# Designing an antibody Fv against an EthD family reductase

The target is an EthD family reductase from Actinomycetota: MDSFKAISCWSAPRPGEVEEFERHYWEVHVPLAAAIPGTVSLTLTRTDEGLEGAPPSYYRVAETVFESREALAAAMRTPQWAALRADAAVMHERFGVTLANGLGTPRPVELSAGG

The starting Fv, with its heavy (H:) and light (L:) chains each numbered sequentially: VH: DVQLQESGPSLVKPSQTLSLTCSVTGDSIKYSLWSWIRKFPGNRLEYMGYVLYDGQTGYNPSLKSRISITRDTSKNQYYLDLNSVTTEDTATYYCANLIKNYWGQGTLVTVSA VL: DIVLTQSPATLSVTPGNSVSLSCRASQSIFTFLHWYQQKSHESPRLLIKAAKTLMSGIPSRFSGSGSGTDFTLSINSVETEDFGMYFCQQNAGEISTFGGGTKLEIK

Predicted structure:
Amino acid sequence: MDSFKAISCWSAPRPGEVEEFERHYWEVHVPLAAAIPGTVSLTLTRTDEGLEGAPPSYYRVAETVFESREALAAAMRTPQWAALRADAAVMHERFGVTLANGLGTPRPVELSAGG
Amino acid sequence: DVQLQESGPSLVKPSQTLSLTCSVTGDSIKYSLWSWIRKFPGNRLEYMGYVLYDGQTGYNPSLKSRISITRDTSKNQYYLDLNSVTTEDTATYYCANLIKNYWGQGTLVTVSA
Amino acid sequence: DIVLTQSPATLSVTPGNSVSLSCRASQSIFTFLHWYQQKSHESPRLLIKAAKTLMSGIPSRFSGSGSGTDFTLSINSVETEDFGMYFCQQNAGEISTFGGGTKLEIK
């Protein structure tokens, strides 16, 4: 009933490897992520800037919304999930990037009518 | 412009091993998940199994003692071996990547004495 | 093993009429259900993924619904190119399975 969100944050590849990383990401990794059963939405962000002139803390961020916590648990037992995890290991090995994950229940907030 | 092409014998005798090759052009098999699926004469589809990037496999339990799926990334090919075939194994065999929605054209294999 | 039971086995329809095809799973598969069309001498074609998501290039007369154990593929105003076999497929288990198929034929 309640949706459940996975947030995945990738570190930056080495400067000379950005083009090749982006090609692999869009041609290999993203199709695997998009094929995970139970996915309601998948949003991908490349952080081009940091806040207030700082360098960005992450390079590529994926936000995946699942139907429920139970749907995510079921999806994690599928071969599609195994394929996605195997590619995460390839990205680490090939580009030296690291992955940080978090899972949680999103809570919408009613926005103020402001002035 | 990705193509999956099945090749192998069209006729195999009972008790022999059925061996098929899937040749992939336009994409690399060293990524993703690659499958074999077959369609029986009565239009029933059966998922046979898959191979992953790192060589991990998963097989349909009804076939597990007879099936082997392997790959050769240097040739960009993956393979099906099905041991000890019977006439019940007569089917059209497809290679496929269901994640990327790629299908081969299928190859009919008849098992007959 | 997750068993998918499709019904009816054969459905005869006059072009222009609408039809619904059923797929029932032996246990809950959430929305991990996909619909394929297969015409004679062709490879299967993915129509609907995740119970209700229409694939790019598939006519809007096709739609899918359901979750859990009961799923439906609907075709509004059947056209002559729609005749052929229809299969549901699940990917909720360790190994995928297909339903037995529904043959859609001209009445």

All structures and binding effects here are computed predictions that would need confirming by experiment.

1. What happens with L to F at position H:52, F to L at L:30 and K to R at L:49? H:L52 rests on the target's A82 and A83, L:F30 covers its E70, A71 and A74, and L:K49 grazes its A34. These changes are expected to hurt greatly. No reliable binding arrangement emerges, so contacts cannot identify the cause, and the starting design stays.

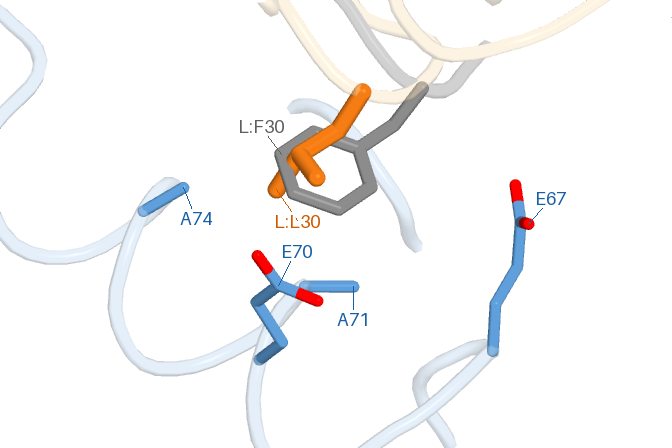
F to L at L:30, with the old side chain gray, the new one orange, and target residues E67, E70, A71 and A74 blue. The close-ups each come from a single predicted structure, whose polar contacts are dashed; the text counts only contacts that most of the models share.

2. What about D to N at position H:54, F to M at L:32 and A to S at L:92? H:D54 has no steady contact, L:F32 lies against target P37, G38, A74 and A75, and L:A92 brushes T78. This set is expected to help, and all three changes carry forward. L:M32 keeps P37 and G38 but trades A74 and A75 for A71, while H:N54 and L:S92 touch the target only lightly. A flexible methionine may fit better, or removing a negative charge near target D87 may matter. The gain comes despite lost contacts, including H:Y31's hydrogen bond to target R94.

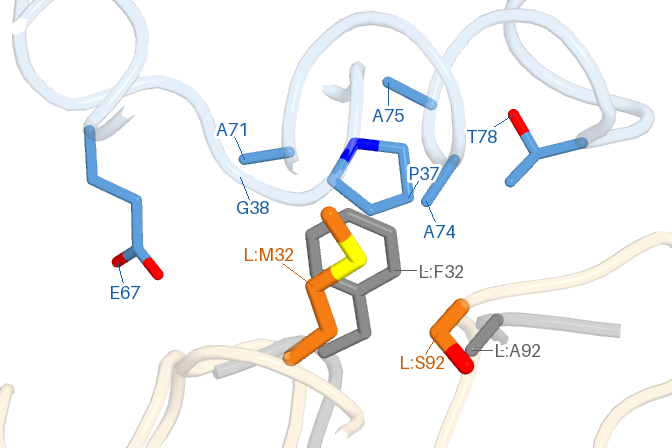
F to M at L:32 and A to S at L:92, with target P37, G38, A71, A74 and T78.

3. How does the Fv fare with Y to I at position H:50, F to H at L:30 and T to R at L:31? H:Y50 meets target P79, L:F30 now spans E67, E70, A71 and A74, and L:T31 hydrogen-bonds to E67. Compared with the best design so far, this is expected to hurt. H:I50 retains P79 and L:R31 forms a salt bridge with E67, but L:H30 covers only E70 and A71. Lost nonpolar packing may outweigh the new charge pair.

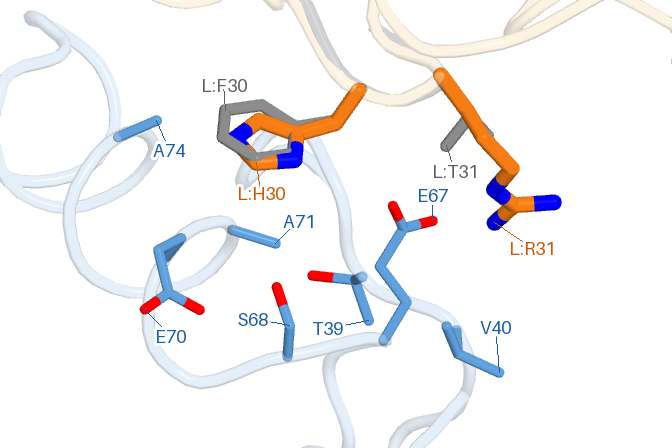
F to H at L:30 and T to R at L:31, with target E67, E70, A71 and A74.

4. What follows from Y to I at position H:31, T to H at L:31 and N to Y at L:91? H:Y31 leans on target H24 and V28, L:T31 bonds to E67, and L:N91 sits against P37. The changes are expected to hurt. Both light-chain contacts survive, while H:I31 exchanges target H24 for L32 and L:M32 exchanges G38 for A74. These small differences do not clearly explain the decline.

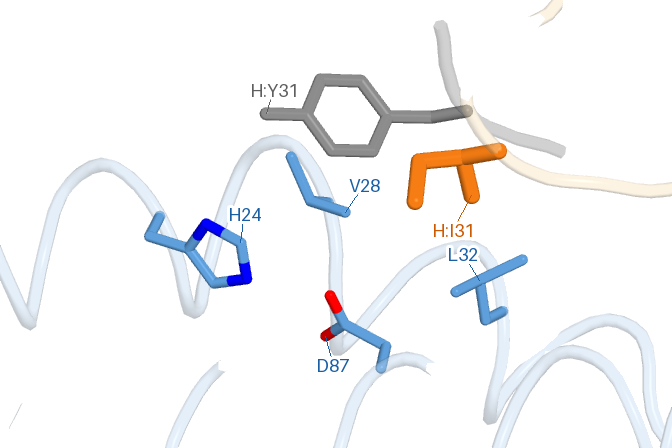
Y to I at H:31, with target H24, V28, L32 and D87.

5. What if the changes are Y to F at position H:50, N to Y at H:54 and S to D at L:92? H:Y50 contacts target P79, H:N54 skims A86, and L:S92 skims A74 and T78. Together they are expected to hurt. The Fv shifts, and H:Y54 gains broad packing and a hydrogen bond to target D87, but other heavy-chain contacts slip away. L:D92 ends up near target E67, so repulsion between the acids may add to the cost.

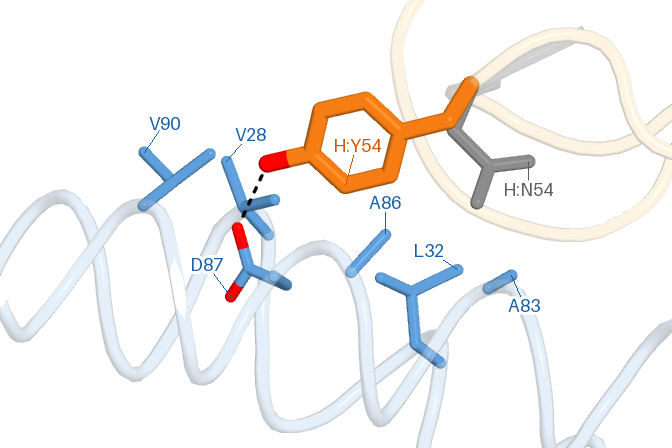
N to Y at H:54, with target A83, A86, D87 and V90 and the old binder laid onto the new pose.

6. How do L to R at position H:33, Y to R at H:53 and N to V at H:54 affect the design? H:L33 rests on target P79, H:Y53 lies on A83 and A86 and hydrogen-bonds to the backbone of A83 and D87, and H:N54 grazes A86. They are expected to hurt severely. The Fv cannot be placed with confidence, perhaps because long, charged arginines suit this proline and alanine surface poorly.

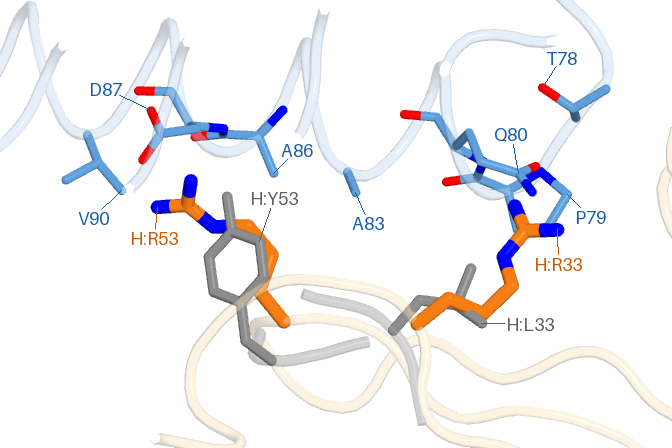
Y to R at H:53 and L to R at H:33, overlaid on the earlier pose near target P79, A83 and D87.

7. What comes of Y to T at position H:31, F to Y at L:30 and T to N at L:31? H:Y31 touches target H24 and V28, L:F30 covers E67, E70, A71 and A74, and L:T31 bonds to E67. Little difference is expected, and design 2 stays. L:Y30 preserves the ring's contacts, whereas H:T31 only brushes V28 and L:N31 loses the hydrogen bond. This suggests that neither H:Y31 nor that bond is essential, although the new tyrosine could be compensating.

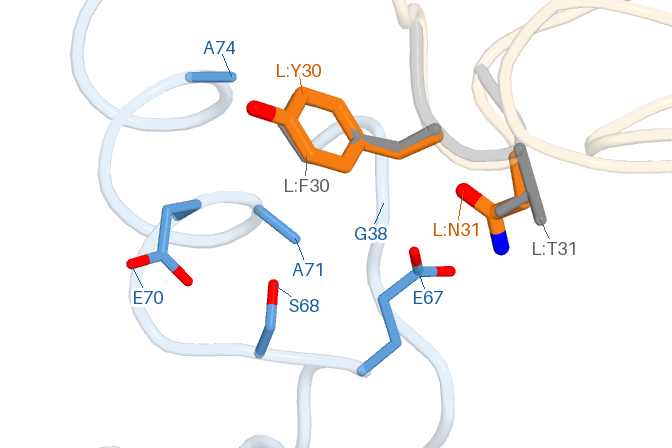
F to Y at L:30 and T to N at L:31, with target G38, E67, E70, A71 and A74.

8. What is the effect of L to Y at position H:52, F to Y at L:30 and M to L at L:32? H:L52 sits on target A82 and A83, L:F30 on the patch from E67 to A74, and L:M32 on P37, G38 and A71. The combination is expected to hurt badly. No dependable pose is found. As in design 1, an aromatic ring replaces H:L52, and it may be too bulky there.

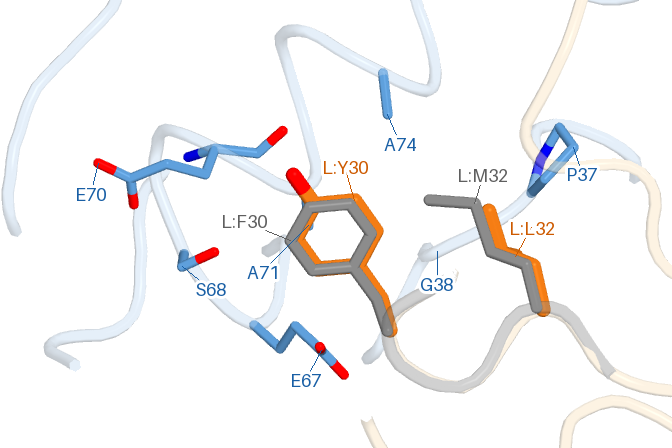
F to Y at L:30 and M to L at L:32, overlaid on the earlier pose near target P37, G38 and A71.

9. What happens with F to Q at position L:30, M to V at L:32 and N to Y at L:91? L:F30 covers the target patch around A71, L:M32 meets P37, G38 and A71, and L:N91 also meets P37. These are expected to hurt greatly. L:Q30 and L:Y91 make only glancing contacts, and the shorter L:V32 reaches just P37. Thinner packing across the light chain is the likely cause.

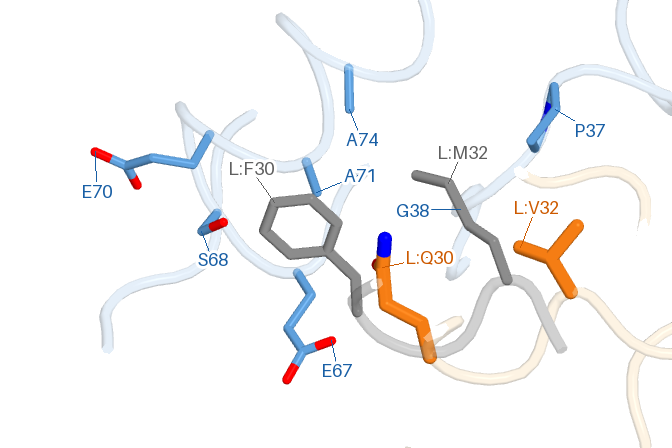
F to Q at L:30 and M to V at L:32, with target P37, G38, E67 and A71.

10. How about Q to F at position H:56, S to V at L:92 and G to L at L:93? The old contacts are all light: H:Q56 with target A82, L:S92 with A74 and T78, and L:G93 with R77, T78 and P79. This set is expected to hurt severely. Its binding position is uncertain. Larger side chains may crowd the target, or the light-chain loop may need glycine's flexibility.

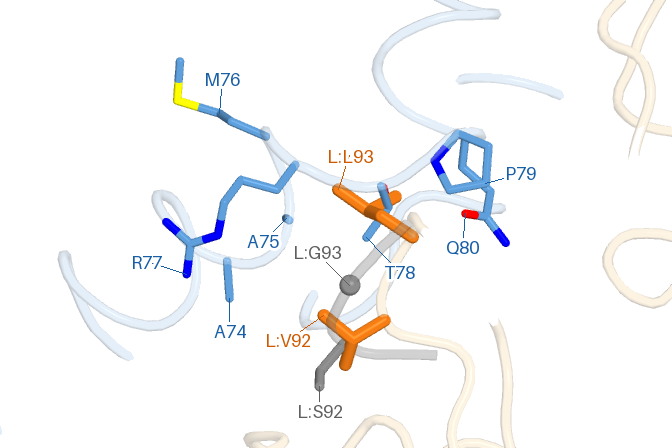
G to L at L:93 and S to V at L:92, overlaid on the earlier pose near target R77, T78 and P79.

11. What do S to H at position H:32, L to F at H:33 and I to W at H:99 bring? H:S32 grazes target L32, H:L33 rests on P79, and H:I99 contacts A35 and Q80. They are expected to hurt a great deal. Yet all three rings find partners: H:H32 meets target P31, H:F33 meets P79 and Q80, and H:W99 meets P31 and A35. H:L52 loses A82, hinting that the added bulk disturbs the fit, but the contacts do not explain so large a drop.

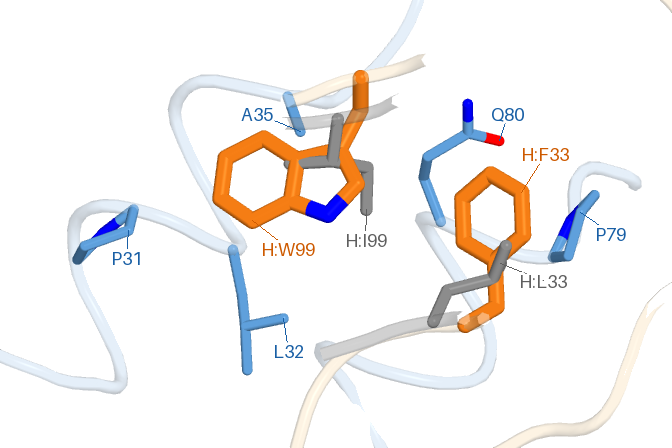
I to W at H:99 and L to F at H:33, with target P31, A35, P79 and Q80.

12. Where do Y to H at position H:50, L to F at H:52 and N to S at L:91 lead? H:Y50 lies against target P79, H:L52 against A82 and A83, and L:N91 against P37. The trio is expected to hurt badly. No convincing complex emerges. This also happens with aromatic H:52 in designs 1 and 8, which strengthens the suspicion of crowding, though none changes that position alone.

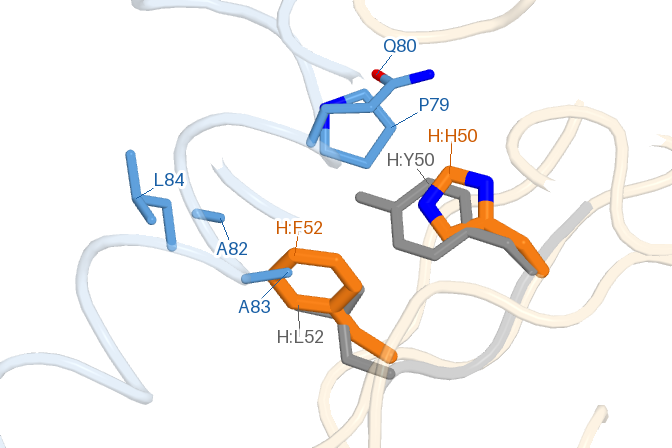
L to F at H:52 and Y to H at H:50, overlaid on the earlier pose near target P79, A82 and A83.

13. What results from Y to K at position H:50, I to M at H:99 and F to Y at L:30? H:Y50 touches target P79, H:I99 touches A35 and Q80, and L:F30 covers the patch around A71. These changes are expected to hurt greatly. The Fv has no reliable placement. Since design 7 tolerates L:Y30, the heavy-chain changes seem likelier causes, particularly a charged lysine beside nonpolar P79.

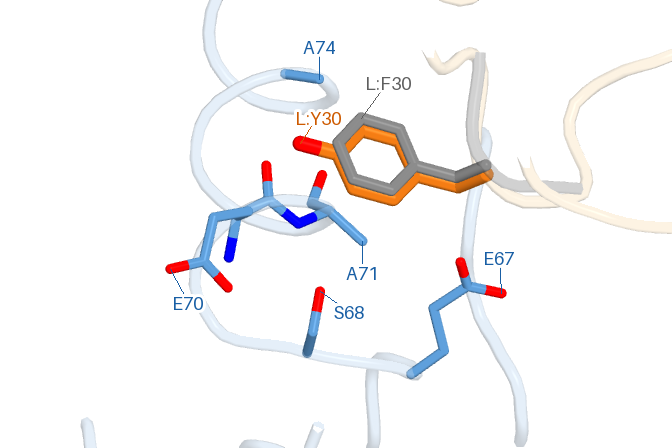
F to Y at L:30, overlaid on the earlier pose near target E67, E70, A71 and A74.

14. How does the design respond to Y to N at position H:31, F to Y at L:30 and T to D at L:31? H:Y31 meets target H24 and V28, L:F30 spans the patch from E67 to A74, and L:T31 bonds to E67. This is expected to hurt. L:Y30 holds its patch, H:N31 keeps only V28, and L:D31 sits by E67 without the hydrogen bond. Design 7 differs only at H:31 and L:31, making repulsion between L:D31 and target E67 a plausible reason.

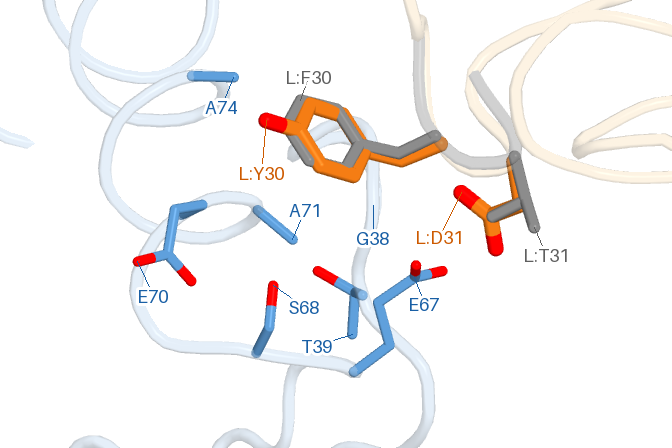
F to Y at L:30 and T to D at L:31, with target G38, T39, E67 and A71.

15. What about Y to Q at position H:53, I to Y at H:99 and T to S at L:31? H:Y53 lies on target A83 and A86 and bonds to the backbone of A83 and D87, H:I99 contacts A35 and Q80, and L:T31 bonds to E67. The changes are expected to help, and they are kept. H:Q53 retains the packing and the A83 bond, L:S31 retains the E67 bond, and H:N54 settles onto A86. H:Y99 keeps A35 and trades target Q80 for L32. A better nonpolar fit may explain the gain, though no single change can take the credit.

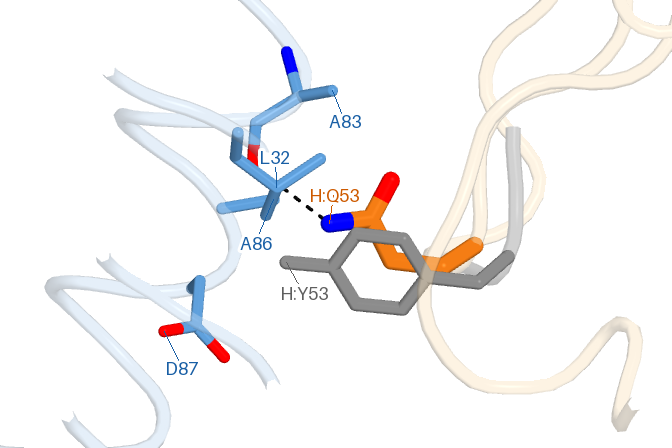
Y to Q at H:53, with target L32, A83, A86 and D87.

Design 15, which includes the changes from design 2, is the best overall and is predicted to be far better than the start, with moderate confidence in its modelled interface.

Its sequence is: VH: DVQLQESGPSLVKPSQTLSLTCSVTGDSIKYSLWSWIRKFPGNRLEYMGYVLQNGQTGYNPSLKSRISITRDTSKNQYYLDLNSVTTEDTATYYCANLYKNYWGQGTLVTVSA VL: DIVLTQSPATLSVTPGNSVSLSCRASQSIFSMLHWYQQKSHESPRLLIKAAKTLMSGIPSRFSGSGSGTDFTLSINSVETEDFGMYFCQQNSGEISTFGGGTKLEIK

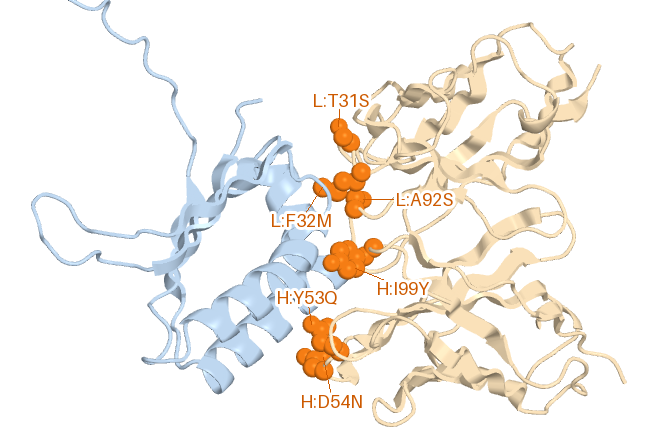
The final complex, with the target pale blue, the binder pale orange and side chains that differ from the start as orange spheres.

The predictions favor a binder that fits closely over this target's alanines and prolines, with a few uncharged hydrogen-bonding groups. Because the changes come in sets, each positional preference is an inference. In the light chain, the favored pattern is F, or possibly Y, at L:30 over target E67, E70, A71 and A74, and a flexible M at L:32 against P37, G38 and A71. A small hydroxyl side chain at L:31 bonds to target E67, L:N91 meets P37, and the backbone of L:E94 bonds to that of R77.

In the heavy chain, the predictions favor H:L33 and H:Y50 around target P79, leucine at H:52 on A82 and A83, and neutral amides at H:53 and H:54 along A83 and A86. Tyrosine suits H:99 against target L32 and A35, while H:Y31, on H24 and V28, appears more replaceable. They disfavor aromatic rings at H:52, positive charges facing target P79, acids near target E67, weaker packing at L:30 and L:32, and added bulk at L:92 and L:93. Extra contacts alone are not enough to improve predicted binding.